Side-chain edits in a minibinder against a Paenibacillaceae carrier domain

The starting design is a 92-residue minibinder that lays two helices against a carrier domain-containing protein from Paenibacillaceae. All structures and changes in binding described here are predictions, not measurements.

Target sequence: MSMAAEALTGKVVDIIAGIANRPAAETSAGHSLAEDLGIDSILMLELLARLEEEFGFELEIDDLRPEKLRSVEAVVRFVREKAGS

Starting design: SVEDLTEEEKEEGRREALINLRLLRSLIKKAIAAEGADLEMLLKIFGAAIEKQVERYGPFNPAHRELYEEVIRLYRELEAKYRRERAERGEQ

Structure prediction before any mutation:
Amino acid sequence: MSMAAEALTGKVVDIIAGIANRPAAETSAGHSLAEDLGIDSILMLELLARLEEEFGFELEIDDLRPEKLRSVEAVVRFVREKAGS
Amino acid sequence: SVEDLTEEEKEEGRREALINLRLLRSLIKKAIAAEGADLEMLLKIFGAAIEKQVERYGPFNPAHRELYEEVIRLYRELEAKYRRERAERGEQ
């Protein structure tokens, strides 16, 4: 469990950093997607599309809640719930 | 501008635009089919995303014209659903 969770976290951070066009090493759990990383609504859709493809889940309408996608940590938690169930 | 981009950069932009349009289509269809969804919130999210799609990828949207037009039709269908549900509740 914890080894799979660490690998998942690393993949999510890599994807977020790539979307934000920033080094993964400079992307931390506390970063806000919008305010710290500049991920606007269309980059958010790109992020969600990449996550859906990488982790093999299908997005649902309830997944579009702002609190689920506010920060790097929130996105990691969201992906863990969708992919780990 | 698009004319300053390499062919590789143009192809990447077309691919990104396609991915975004396909996701929008999928999510809007699900919103239309959903029961009890917060349609006002979803319309705001999808409207903002469509506006940014045009703003950021506008030169590439013509390459995916049919899909873009379908997304717009679905968005308007969602707006109509929202208006019907508001009218049924006696709201304006």
């Amino acid at each position: 469990m914890s080894m799979a969770a660490e690998a998942l976290t690393g993949k999510v951070v890599d994807i977020i950093a790539g979307i934000a066009n920033r080094p993964a090493a400079e992307t931390s759990a506390g970063h806000s997607l919008a305010e710290d990383l500049g991920i606007d609504s269309i980059l958010m859709l790109e992020l969600l599309a990449r996550l859906e493809e990488e982790f093999g889940f299908e997005l649902e309408i309830d997944d579009l809640r702002p609190e689920k996608l506010r920060s790097v940590e929130a996105v990691v938690r969201f992906v863990r719930e969708k992919a780990g169930s | 501008s698009v004319e300053d981009l390499t062919e590789e950069e143009k192809e990447e932009g077309r691919r990104e635009a396609l991915i975004n349009l396909r996701l929008l289509r999928s999510l809007i269809k699900k919103a239309i089919a959903a029961e009890g969804a917060d349609l006002e919130m979803l319309l705001k999210i999808f409207g903002a995303a469509i506006e940014k799609q045009v703003e950021r990828y506008g030169p590439f949207n013509p390459a995916h014209r049919e899909l873009y037009e379908e997304v717009i039709r679905l968005y308007r269908e969602l707006e109509a659903k929202y208006r019907r549900e508001r009218a049924e509740r006696g709201e304006q």

On binder helix 1, L23, L24, L27 and A31 cover a nonpolar patch formed by target L45, A49, L59, I61 and L64. Helix 2 adds binder L42, F46 and A49 to this core. At one edge, binder N20, K52, Q53 and Y57 surround target I42; at the other, binder K30 pairs with target E58. Each variant is made from the best design so far, called the parent, and compared with it. Edits always name binder residues.

When L42W is introduced on helix 2, the predicted complex is weaker. The leucine rests against target I61, whereas the tryptophan variant has no reliable bound pose. The large ring may not fit the space the leucine fills.

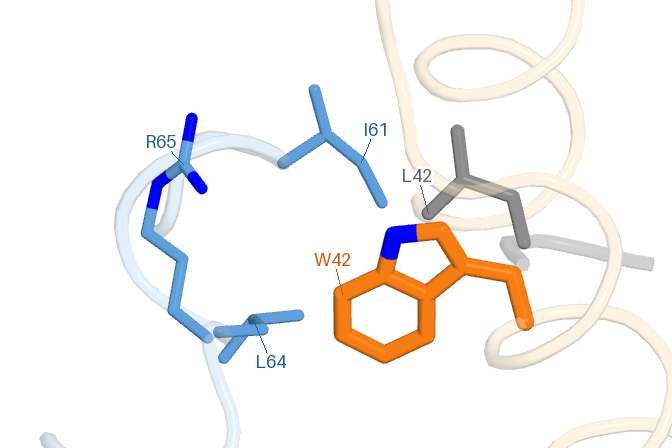
L42W beside target I61, L64 and R65, with the old side chain gray, the new one orange and target residues blue. Only one of the repeated predictions is pictured each time, with dashes for its possible hydrogen bonds; only those that persist from model to model count as bonds in the text.

L18K is predicted to leave the binder's hold about as it was. Neither side chain keeps a contact with the target from this helix 1 position, which probably explains why a charge is tolerated. The edit is not kept.

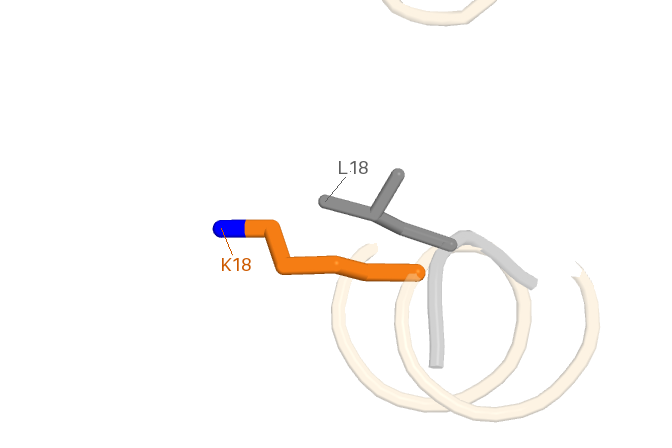
L18K, with no target residue near enough to draw.

For L27V, binding is expected to fall sharply. The leucine reaches from helix 1 to target L64, and with valine the binder cannot be placed with confidence. A shorter side chain plausibly leaves a gap in the nonpolar core.

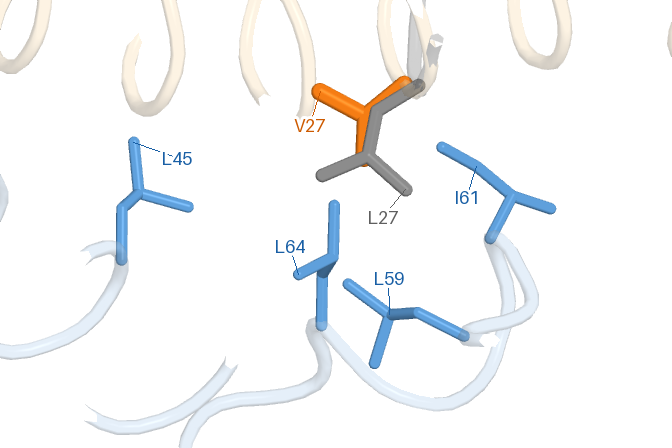
L27V among target L45, L59, I61 and L64.

K52Q probably makes little difference to predicted binding. The lysine on helix 2 touches target I42. Glutamine keeps that contact, adds target D40 and hydrogen-bonds to the backbone of target S41 and I42. The extra contacts bring no clear gain in this parent, so lysine stays.

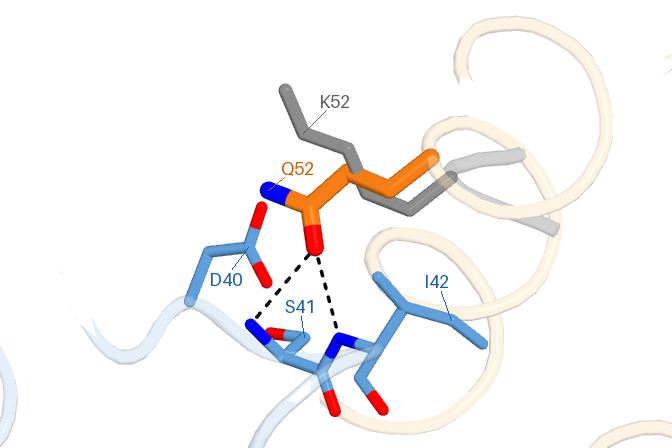
K52Q beside target D40, S41 and I42.

With L27Y, the modelled binder appears to bind less tightly. The leucine's contact with target L64 gives way to an uncertain pose. Tyrosine brings both bulk and a hydroxyl, either of which could be awkward among nonpolar side chains.

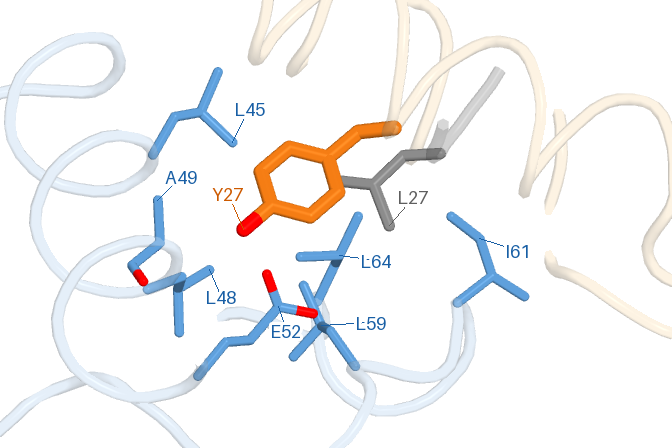
L27Y with nearby target residues, including L45, E52, L59 and L64.

When Q53M is introduced, the computed complex is about as tight as before. The glutamine on helix 2 lies against target I42, while methionine finds no lasting partner, suggesting that this contact contributes little here. The parent is retained.

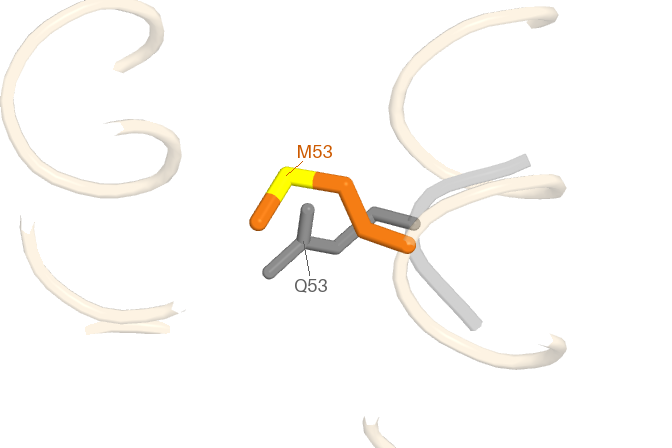
Q53M, with the old binder overlaid on the new pose and no target residue near enough to draw.

K30Y leaves the predicted hold much looser. From helix 1, the lysine touches target I61, forms a salt bridge with target E58 and hydrogen-bonds to the backbone of target L59. Tyrosine yields no dependable pose, perhaps because it cannot supply the charge pairing.

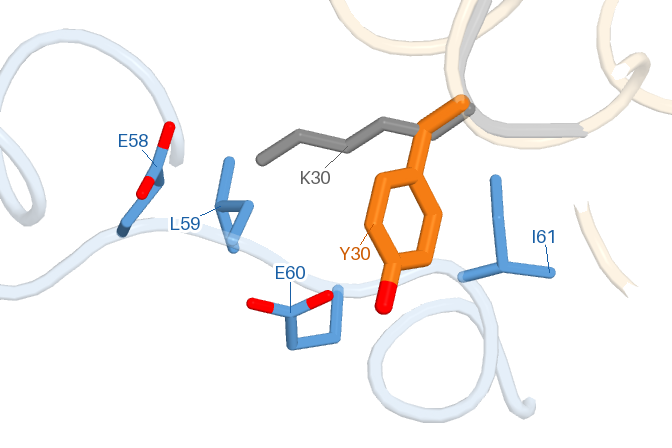
K30Y overlaid on the parent's pose, beside target E58, L59, E60 and I61.

For A31V, binding is expected to drop steeply. The alanine's methyl group on helix 1 sits against target I61, and the valine variant has no well-defined placement. The two proteins may approach too closely here to admit a branched side chain.

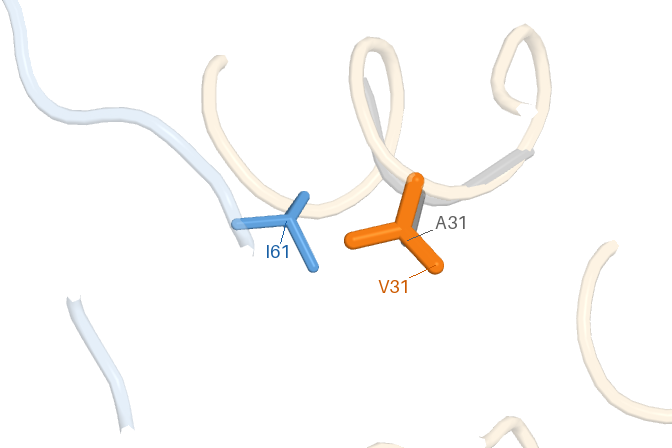
A31V overlaid on the parent's pose, beside target I61.

L27F is predicted to impair binding. Where leucine meets target L64, phenylalanine leaves the pose unresolved. It has no hydroxyl, so the ring's size or shape is the likelier problem for tyrosine as well.

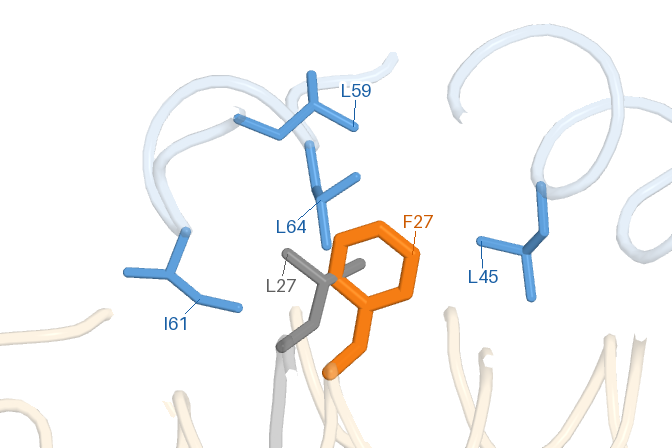
L27F among target L45, L59, I61 and L64.

With L27A, the modelled binder appears to bind far less tightly. No trustworthy pose remains, and alanine is probably too short to reach target L64 as leucine does. Both smaller residues fare worse than the aromatic ones, suggesting that underfilling this site costs more than overfilling it.

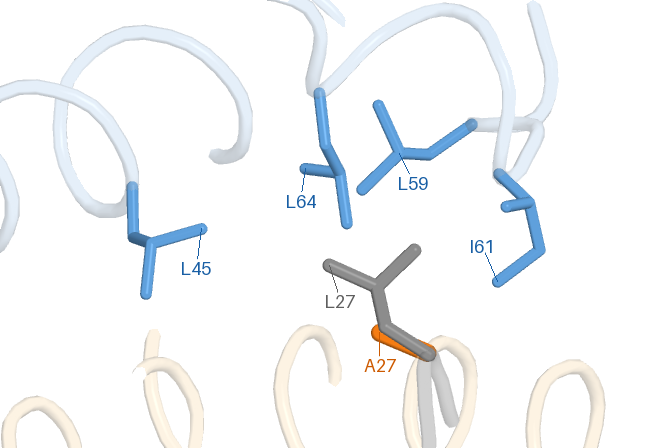
L27A facing target L45, L59, I61 and L64.

When A31E is introduced, the predicted complex is much weaker. A small nonpolar contact with target I61 is exchanged for a longer, charged side chain, and the pose becomes uncertain. Crowding and the cost of burying a carboxylate could both contribute.

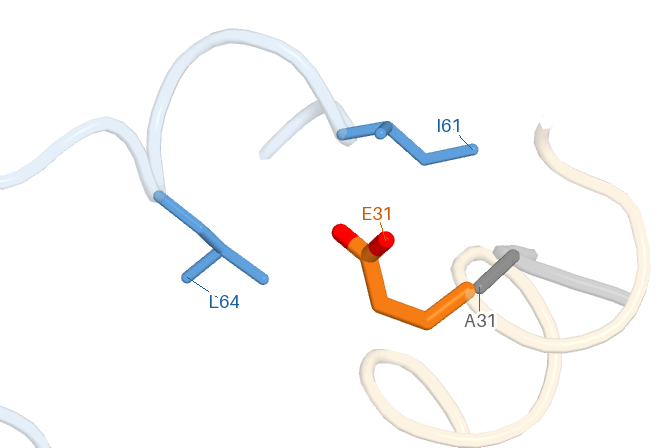
A31E beside target I61 and L64.

A31W leaves the computed hold far looser. With tryptophan replacing the methyl group next to target I61, the binder again lacks a reliable placement. Three chemically different replacements all do badly, which points to size as the shared difficulty.

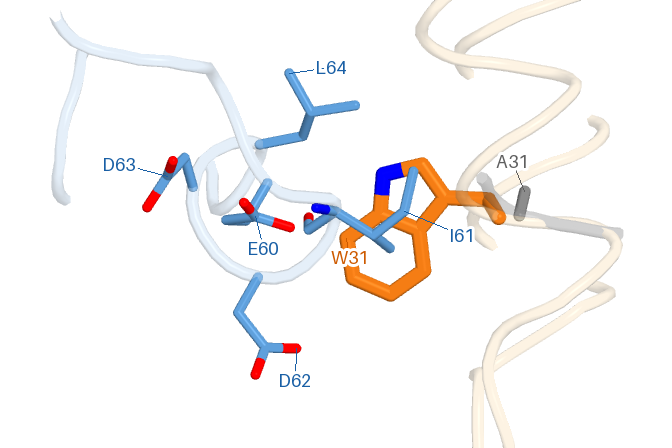
A31W overlaid on the parent's pose, beside target residues E60 through L64.

For I45F, binding is expected to rise. The isoleucine on helix 2 only grazes target L64, but phenylalanine lies against target S41, M44 and L45. Binder A49 also gains target S41, while binder K30 loses its contact with target I61. The ring seems to cover surface that isoleucine leaves open, and this variant becomes the parent.

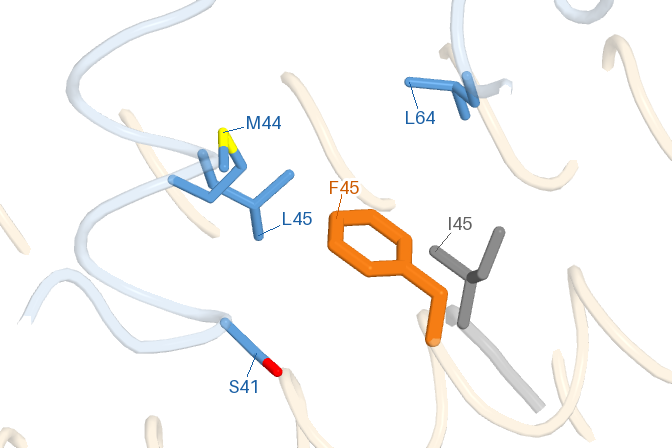
I45F among target S41, M44, L45 and L64.

K30R is predicted to weaken binding relative to the new parent. Arginine keeps the salt bridge to target E58 and the backbone hydrogen bond to target L59, and adds packing against target E58 and I61. Elsewhere, binder Y57 loses its hydrogen bond to target E46. That loss may matter, but the local contacts do not explain the result. Lysine stays.

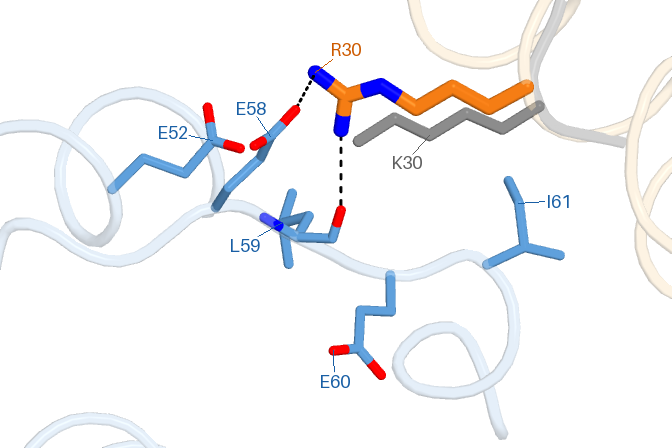
K30R near target residues including E52, E58, L59 and I61.

With A34Q, the modelled binder appears to bind about as tightly. The alanine, in a loop, hardly reaches target I61; glutamine rests on it and hydrogen-bonds to target D62. Such a peripheral bond may do little more than replace one with water. The edit is not carried forward.

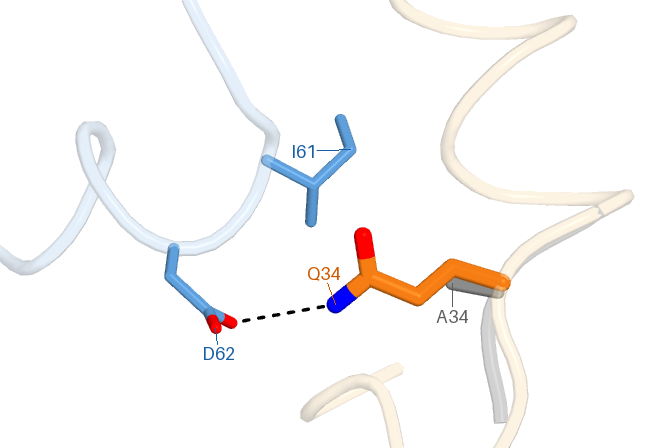
A34Q beside target I61 and D62.

When E16I is introduced, the predicted complex is much tighter. The glutamate on helix 1 puts a negative charge close to target E46, whereas isoleucine packs against that residue. Binder N20 gains target L45 and binder L23 gains target L48, though binder F45 loses target L45. Relief of charge repulsion is the likely cause, perhaps helped by the new packing. E16I joins I45F in the parent.

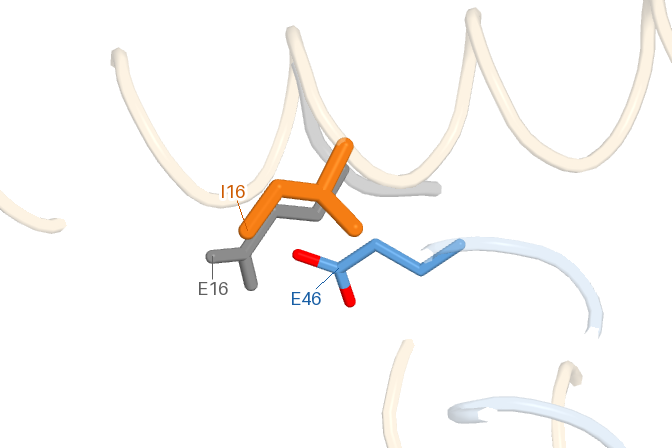
E16I beside target E46.

L27F, repeated in this parent, leaves the predicted hold looser. This time there is a defined pose, with the ring touching target L45 and L59 as well as L64. Binder F45 regains target L45, but binder L23 loses target L59, and binder N20 trades target L45 for a hydrogen bond to target E46. The ring may make its contacts at its neighbours' expense, and leucine stays.

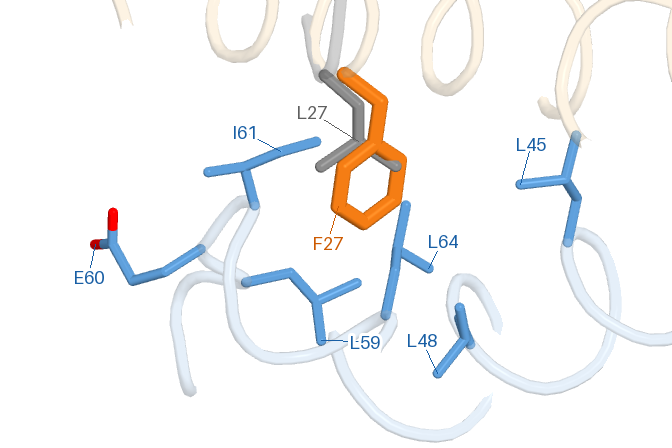
L27F with surrounding target residues, including L45, L48, L59 and L64.

K52Q, also repeated in this parent, is predicted to improve binding. Lysine touches only target I42, while glutamine fits against target D40, S41 and I42 and hydrogen-bonds to the backbone of the last two. Binder F45 picks up target L45, and binder A49 and Q53 pick up target I42. In exchange, binder N20 loses target L45, and the backbone hydrogen bonds from binder A48 and A49 to target S41 disappear. Glutamine makes the same hydrogen bonds in the starting design without a clear benefit, so its value probably depends on how the binder sits with I45F and E16I present. The edit is kept.

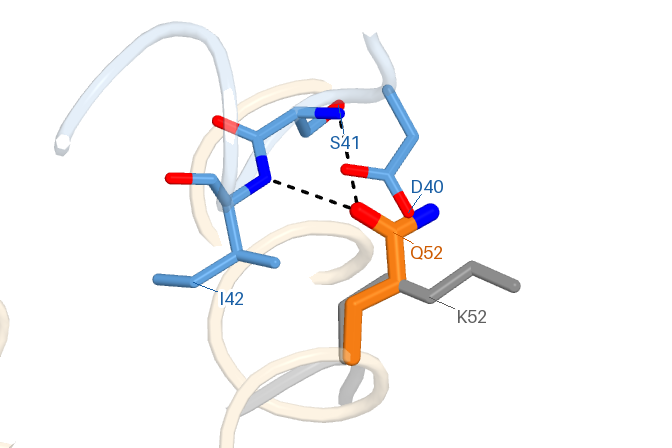
K52Q next to target D40, S41 and I42.

For F45T, binding is expected to fall a long way. In this parent the ring spans target S41, M44, L45 and L64, and threonine holds no steady contact with any of them. Binder A49 also loses target I42, although binder K30 regains target I61. A small polar side chain presumably leaves this surface uncovered, so phenylalanine stays.

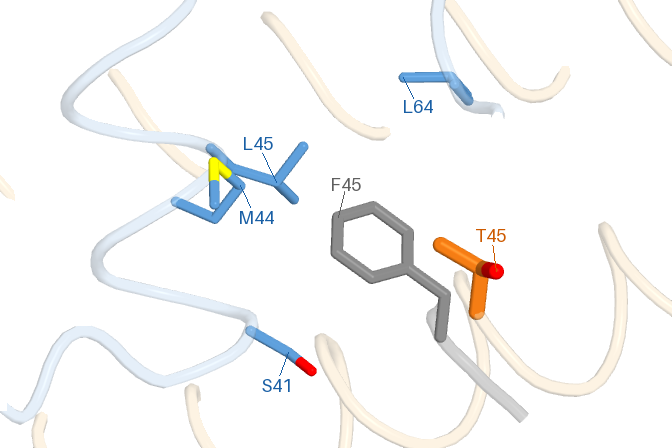
F45T facing target S41, M44, L45 and L64.

The best design overall carries E16I, I45F and K52Q. Its interface is modelled with confidence, and it is predicted to bind far better than the starting design.

Final design: SVEDLTEEEKEEGRRIALINLRLLRSLIKKAIAAEGADLEMLLKFFGAAIEQQVERYGPFNPAHRELYEEVIRLYRELEAKYRRERAERGEQ

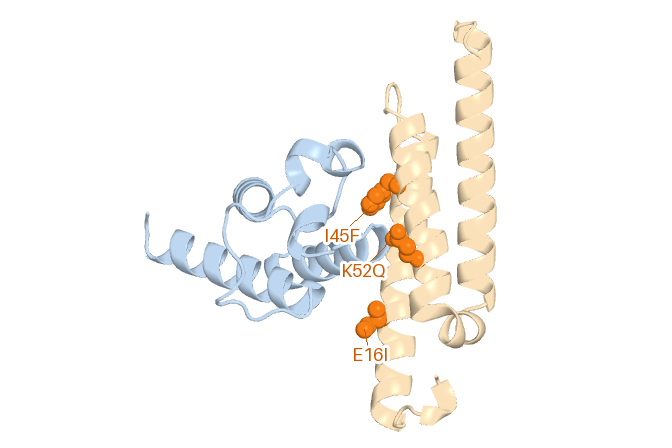
The final complex, with the target pale blue, the binder pale orange and side chains that differ from the start as orange spheres.

Against this target, the predictions favor a closely fitted nonpolar core. Binder L23, L24, L27, A31, L42, F45 and F46 cover the surface around target L45, L59, I61 and L64, though binder positions 23, 24 and 46 are not tested by edits. Among the residues tried, binder position 45 does best with an aromatic ring, 27 and 42 with leucine, and 31 with alanine.

At the edges, the predictions favor lysine at binder position 30 for target E58, an uncharged residue such as isoleucine at 16 beside target E46, and, with the other two edits in place, glutamine at 52 for the backbone of target S41 and I42. They weigh against a negative charge near target E46, anything larger than alanine at binder position 31, smaller or aromatic residues at 27, tryptophan at 42, tyrosine or arginine at 30, and a small polar residue at 45.